Antibody substitutions against a Porphyromonas DUF721 domain-containing protein

The target, a DUF721 domain-containing protein from Porphyromonas: MKRYTSERVDALLNKMDDELPVLKAIKRQKALEEAWTKIPDKTLRQLEIKATINSDGVLILMCTSAVALDYVKRQRRFIEKFLFDFMLEWELSQIRMTLE

The starting antibody Fv, numbered sequentially along each chain: VH: EVQLVESGGGLVQPGGSLRLSCAASGFKFRSSYMNWVRQAPGKGLEWVGQILYKARGYTTHYAESVKGRFTISRDDSKNSLYLQMNSLKTEDTAVYYCARIFYFPPQGNYWGQGTTVTVSS VL: DIVMTQTPLSLSVTPGQPASISCKSSQSLLLSIGVNMLNWVLQKPGQSPQRLIYEASKRDSGVPDRFSGSGSGTDFTLKISRVEAEDVGVYYCMQGYDGYTFGQGTKLEIK

All structures and substitution effects here are computational predictions, not measurements.

How does heavy-chain R56E+Y103V alter the interaction with the target? The predicted interaction is greatly diminished. In the starting design, heavy-chain R56 forms a salt bridge with target E80 and contacts F84 and S93, while heavy-chain Y103 rests against target K81. The variant cannot be placed reliably, but glutamate may repel E80, and valine offers less surface than tyrosine.

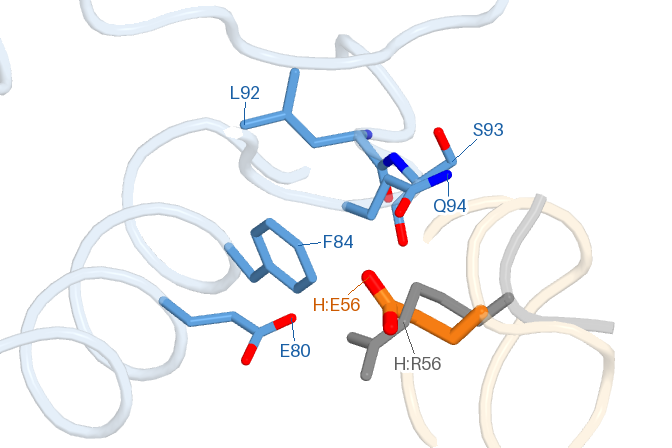
Heavy-chain R56E overlaid on the earlier pose near target E80, F84 and S93, with the old side chain gray, the new one orange and target residues blue. Here and below, any dashes link polar atoms that lie close in one sampled model; the text counts only contacts that most of the models share.

Does heavy-chain S31K+Y33W give the target a stronger partner than the starting design? No, a far weaker one is predicted. Heavy-chain S31 originally lies against target E91, and heavy-chain Y33 hydrogen-bonds to target D85. Tryptophan is bulkier and lacks tyrosine's hydroxyl, though without a trustworthy structure the cause remains uncertain.

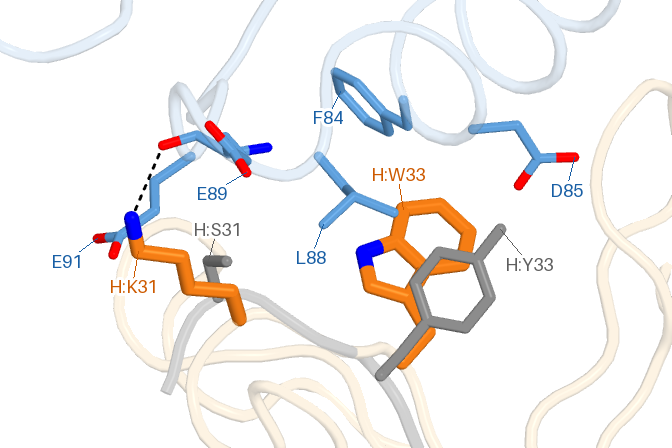
Heavy-chain S31K+Y33W with target F84, D85, L88, E89 and E91.

Is heavy-chain F102L better, worse or a tie? Far better in the prediction, and it becomes the best design so far. Phenylalanine contacts target L88, whereas leucine meets both L88 and D85. Heavy-chain Y33 also settles against target F84 and L88, hydrogen-bonding to the F84 backbone. The smaller, still hydrophobic side chain probably lets the binder sit more snugly on this helix.

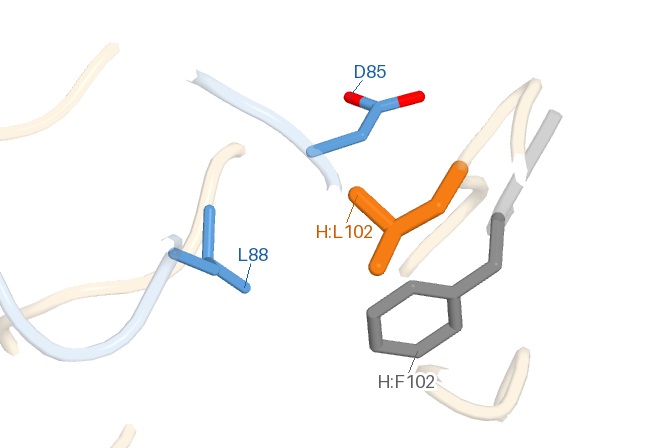
Heavy-chain F102L with target D85 and L88.

What does heavy-chain S31D+Y53W do to the interaction? It sharply diminishes predicted binding. Heavy-chain S31 sits against target E89 and E91, while aspartate only grazes L88 and E91, perhaps repelled by the acidic patch. Heavy-chain Y53 contacts target E91 and L92 and hydrogen-bonds to the L92 backbone; tryptophan trades all this for contact with F84. Either substitution could be responsible.

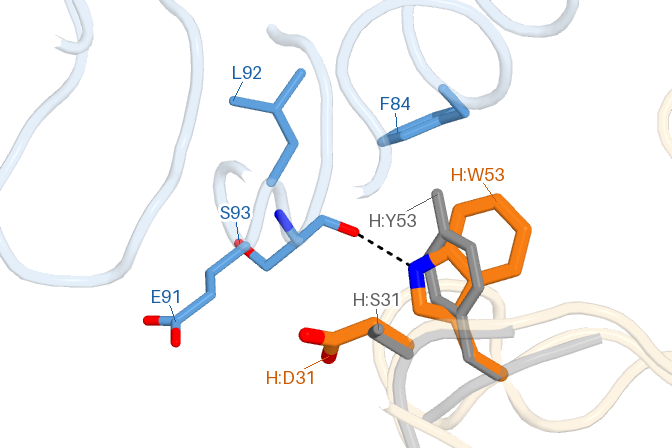
Heavy-chain S31D+Y53W near target F84, E91, L92 and S93, with the old binder overlaid on the new pose.

Would heavy-chain R30Y+P106M make a stronger partner than the best design so far? No, a roughly equivalent one is expected, and the pair is set aside. Tyrosine keeps heavy-chain position 30 against target E91 but cannot form arginine's salt bridge. Methionine retains proline's contact with target F86 and adds D85, so loss and gain may cancel.

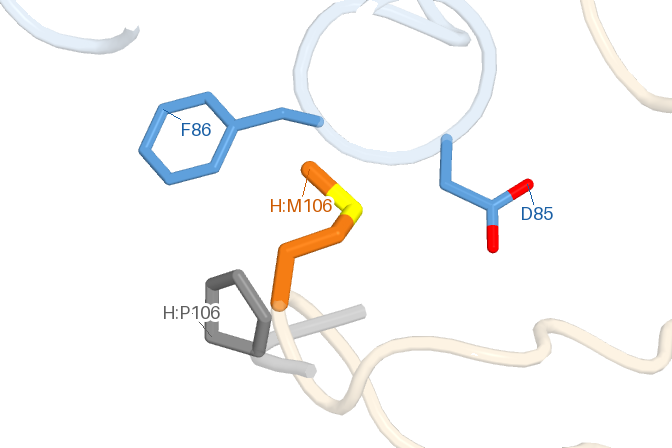
Heavy-chain P106M with target D85 and F86.

How does heavy-chain R56H + light-chain V35I rate: better, worse or a tie? Far worse, as modelled. Histidine still touches target F84 and S93 and adds hydrogen bonds to the L92 and S93 backbone. Isoleucine keeps target F78 and reaches P40. These local gains do not explain the drop, although heavy-chain Y33 loses its bond to target F84 and its contact with L88, and heavy-chain A55 leaves target E91.

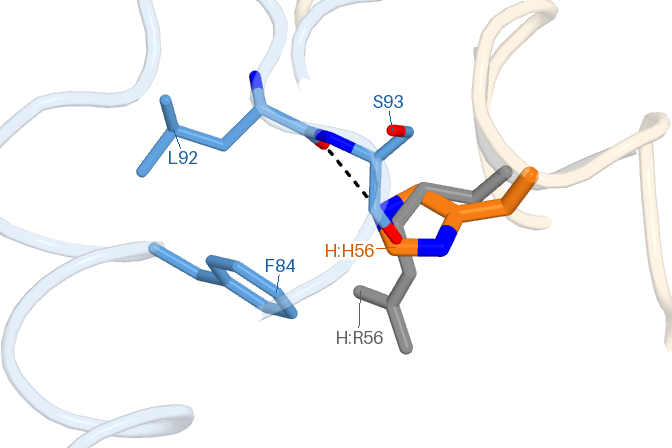
Heavy-chain R56H with target F84, L92 and S93.

How does heavy-chain S32M affect the interaction? It leaves the computed interaction about the same and is not kept. Serine only brushes target L88, while the longer, hydrophobic methionine rests firmly on it, and heavy-chain K28 gains a salt bridge to target E91. Added contacts do not always improve a design.

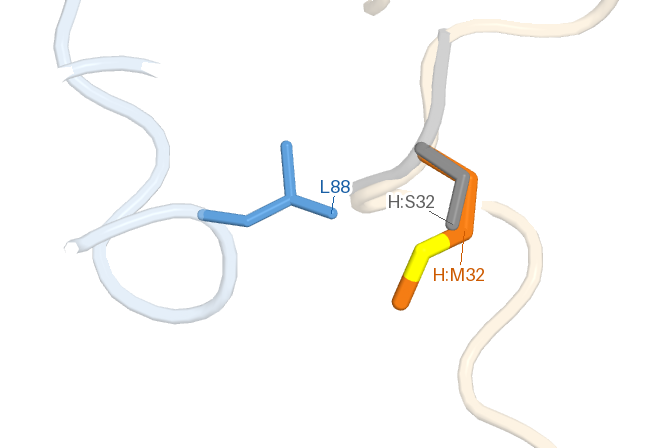
Heavy-chain S32M with target L88.

Does the target get a stronger partner from light-chain G34D+G96E? Yes, a stronger one is predicted, and both substitutions are carried forward. Light-chain G96 hydrogen-bonds to target K81 through its backbone, whereas glutamate lies along that lysine and forms a salt bridge. Light-chain position 34 makes no lasting target contact before or after. The new charge pair is the likelier cause, though it is not tested alone.

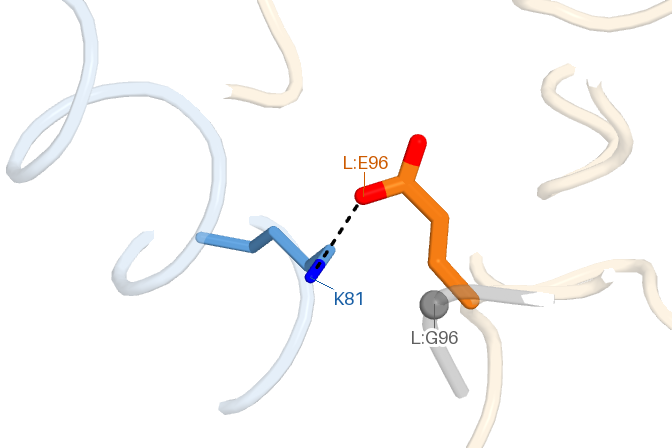
Light-chain G96E with target K81.

Better, worse or a tie for heavy-chain Y103M+Q107Y? Better, by prediction, making this the best design so far. Methionine gives up tyrosine's contacts with target K81 and F82 but keeps the hydrogen bond from its own backbone to target D85. Heavy-chain Q107 has no stable target partner, while tyrosine there spreads across target F86, M87, L88 and E89. An aromatic ring plausibly suits this mostly hydrophobic stretch, but the credit belongs to the pair.

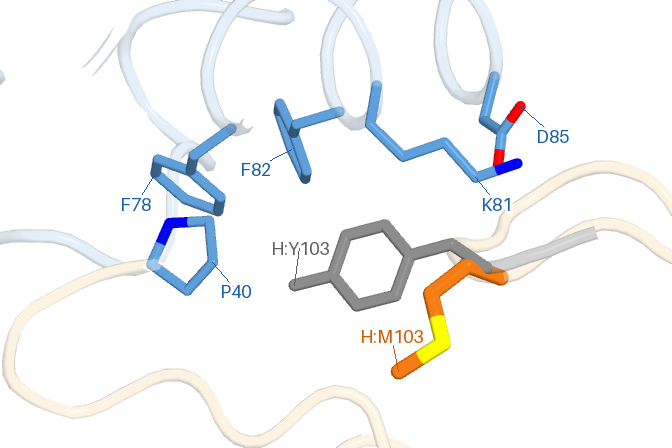
Heavy-chain Y103M with target P40, F78, K81, F82 and D85.

What happens to the interaction with heavy-chain R100A + light-chain Y100W? The modelled interaction is severely diminished. Beforehand, heavy-chain R100 leans on target L88, and light-chain Y100 scarcely reaches target K81. Alanine may leave a gap, or tryptophan may crowd its neighbours; no dependable structure emerges to settle it.

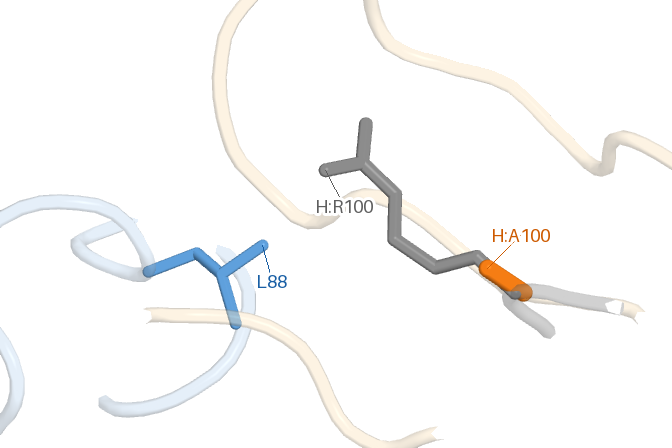
Heavy-chain R100A overlaid on the earlier pose beside target L88.

Is the antibody a stronger partner with heavy-chain Y33I + light-chain I33L? No, its predicted strength is about equal, so neither is kept. Heavy-chain position 33 loses its contact with target L88, which heavy-chain S31 now meets, possibly compensating. Light-chain position 33 stays at the fringe near target D41 and Y71, while light-chain S32 loses its hydrogen bond to target Q75.

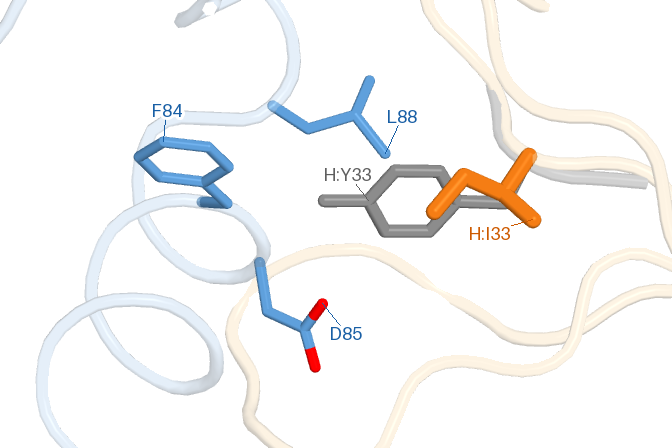
Heavy-chain Y33I with target F84, D85 and L88.

Does heavy-chain R30L+R56I come out better, worse or tied? Worse in the prediction. Two salt bridges disappear, from heavy-chain R30 to target E91 and from heavy-chain R56 to target E80. Leucine hardly reaches E91, and isoleucine keeps only target F84. Since an earlier round tolerates tyrosine in place of R30, losing R56 may matter more.

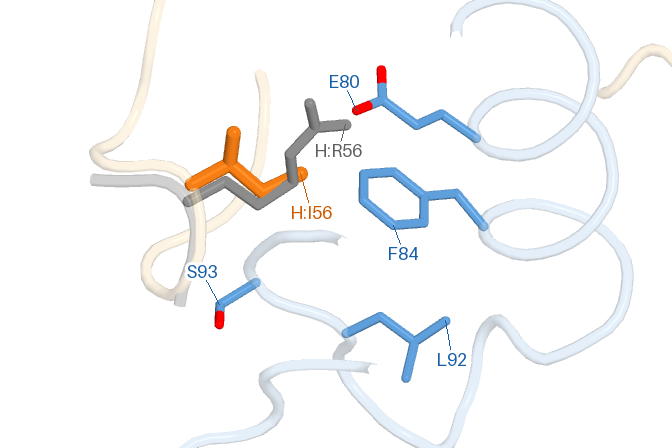
Heavy-chain R56I with target E80, F84, L92 and S93.

How does heavy-chain P105K + light-chain Y97E change the interaction? The computed interaction is diminished. Lysine hydrogen-bonds to the backbone of target F86, which proline only skims. Glutamate keeps tyrosine's backbone bond to target R77 and adds a salt bridge. However, heavy-chain P106 and Y107 both lose target F86, and Y107 also loses target L88. Removing a rigid proline may unsettle the loop, costing more hydrophobic contact than the polar gains repay.

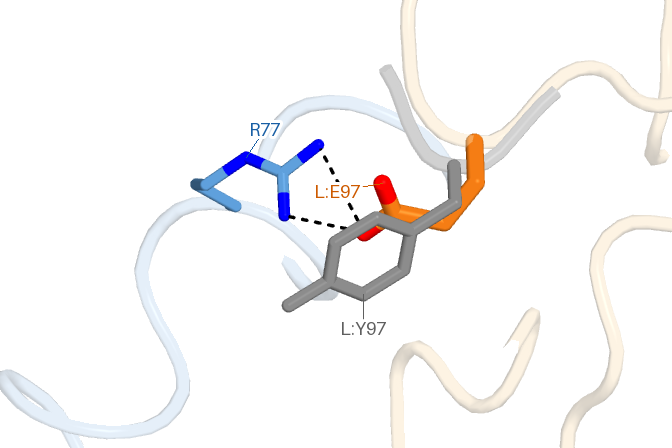
Light-chain Y97E with target R77.

Would heavy-chain R56K+M103N offer the target a stronger partner? No, a weaker one is expected. Lysine preserves the salt bridge to target E80 and the contact with F84 but loses S93. Asparagine keeps the backbone bond to target D85. Elsewhere, heavy-chain Y53, F104 and Y107 lose packing against target L92, D85 and F86, respectively. Charge alone may not replace arginine's broad tip, although the polar asparagine could also be responsible.

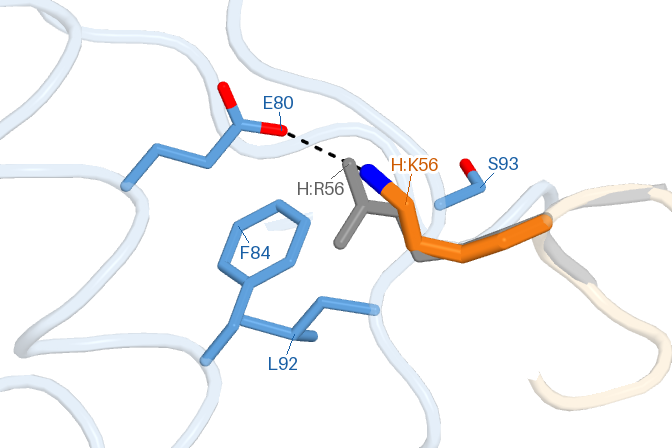
Heavy-chain R56K with target E80, F84, L92 and S93.

Is heavy-chain S31K alone better, worse or a tie? A predicted tie, so serine stays. Both residues contact target E89 and E91, and lysine adds a salt bridge to E89 and a hydrogen bond to its backbone. The cost of pulling charges out of water may offset these gains. This tolerance points to heavy-chain Y33W as the problem in the second round, though the surrounding design differs.

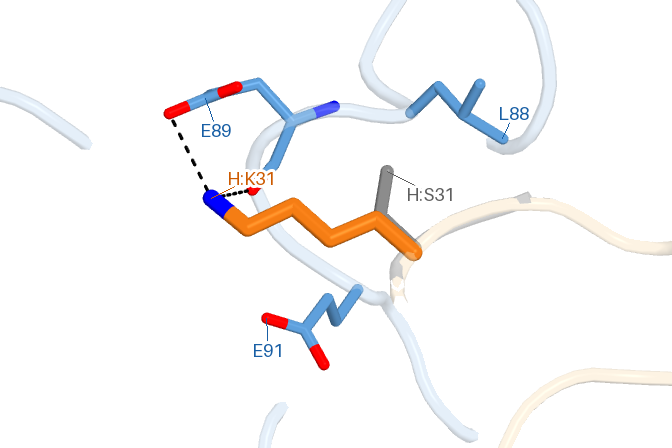
Heavy-chain S31K with target L88, E89 and E91.

Which design is best overall? It combines heavy-chain F102L+Y103M+Q107Y with light-chain G34D+G96E, and is predicted to be far better than the start, with a confidently modelled interface.

Its sequence: VH: EVQLVESGGGLVQPGGSLRLSCAASGFKFRSSYMNWVRQAPGKGLEWVGQILYKARGYTTHYAESVKGRFTISRDDSKNSLYLQMNSLKTEDTAVYYCARILMFPPYGNYWGQGTTVTVSS VL: DIVMTQTPLSLSVTPGQPASISCKSSQSLLLSIDVNMLNWVLQKPGQSPQRLIYEASKRDSGVPDRFSGSGSGTDFTLKISRVEAEDVGVYYCMQEYDGYTFGQGTKLEIK

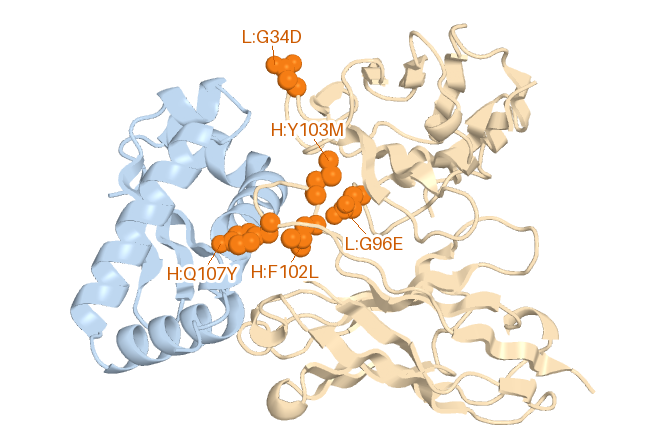
The final complex, with the target pale blue, the binder pale orange and side chains differing from the start as orange spheres.

What does this target want from a binder? The predictions favor hydrophobic cover of its helical stretch from K81 to E89, supplied by heavy-chain L102, F104, P106 and Y107, with backbone hydrogen bonds from heavy-chain M103 and F104 to target D85. Leucine over phenylalanine at heavy-chain 102 is the only improvement traced to a single substitution. Light-chain L31 and V35 add nonpolar cover of target F78.

Around this core, they favor complementary charges: light-chain E96 against target K81, and heavy-chain R56 beside target E80, F84 and S93. Heavy-chain Y53 supplies a hydrogen bond to the target's L92 backbone. Heavy-chain K28 and R30 pair with target E91, though R30 appears replaceable by tyrosine.

The predictions disfavor every variant that replaces heavy-chain R56. They also caution against aspartate at heavy-chain 31, tryptophan at heavy-chain 33 or 53 or light-chain 100, and removing heavy-chain R100 or P105. Each warning rests on paired substitutions, so the individual blame remains an inference.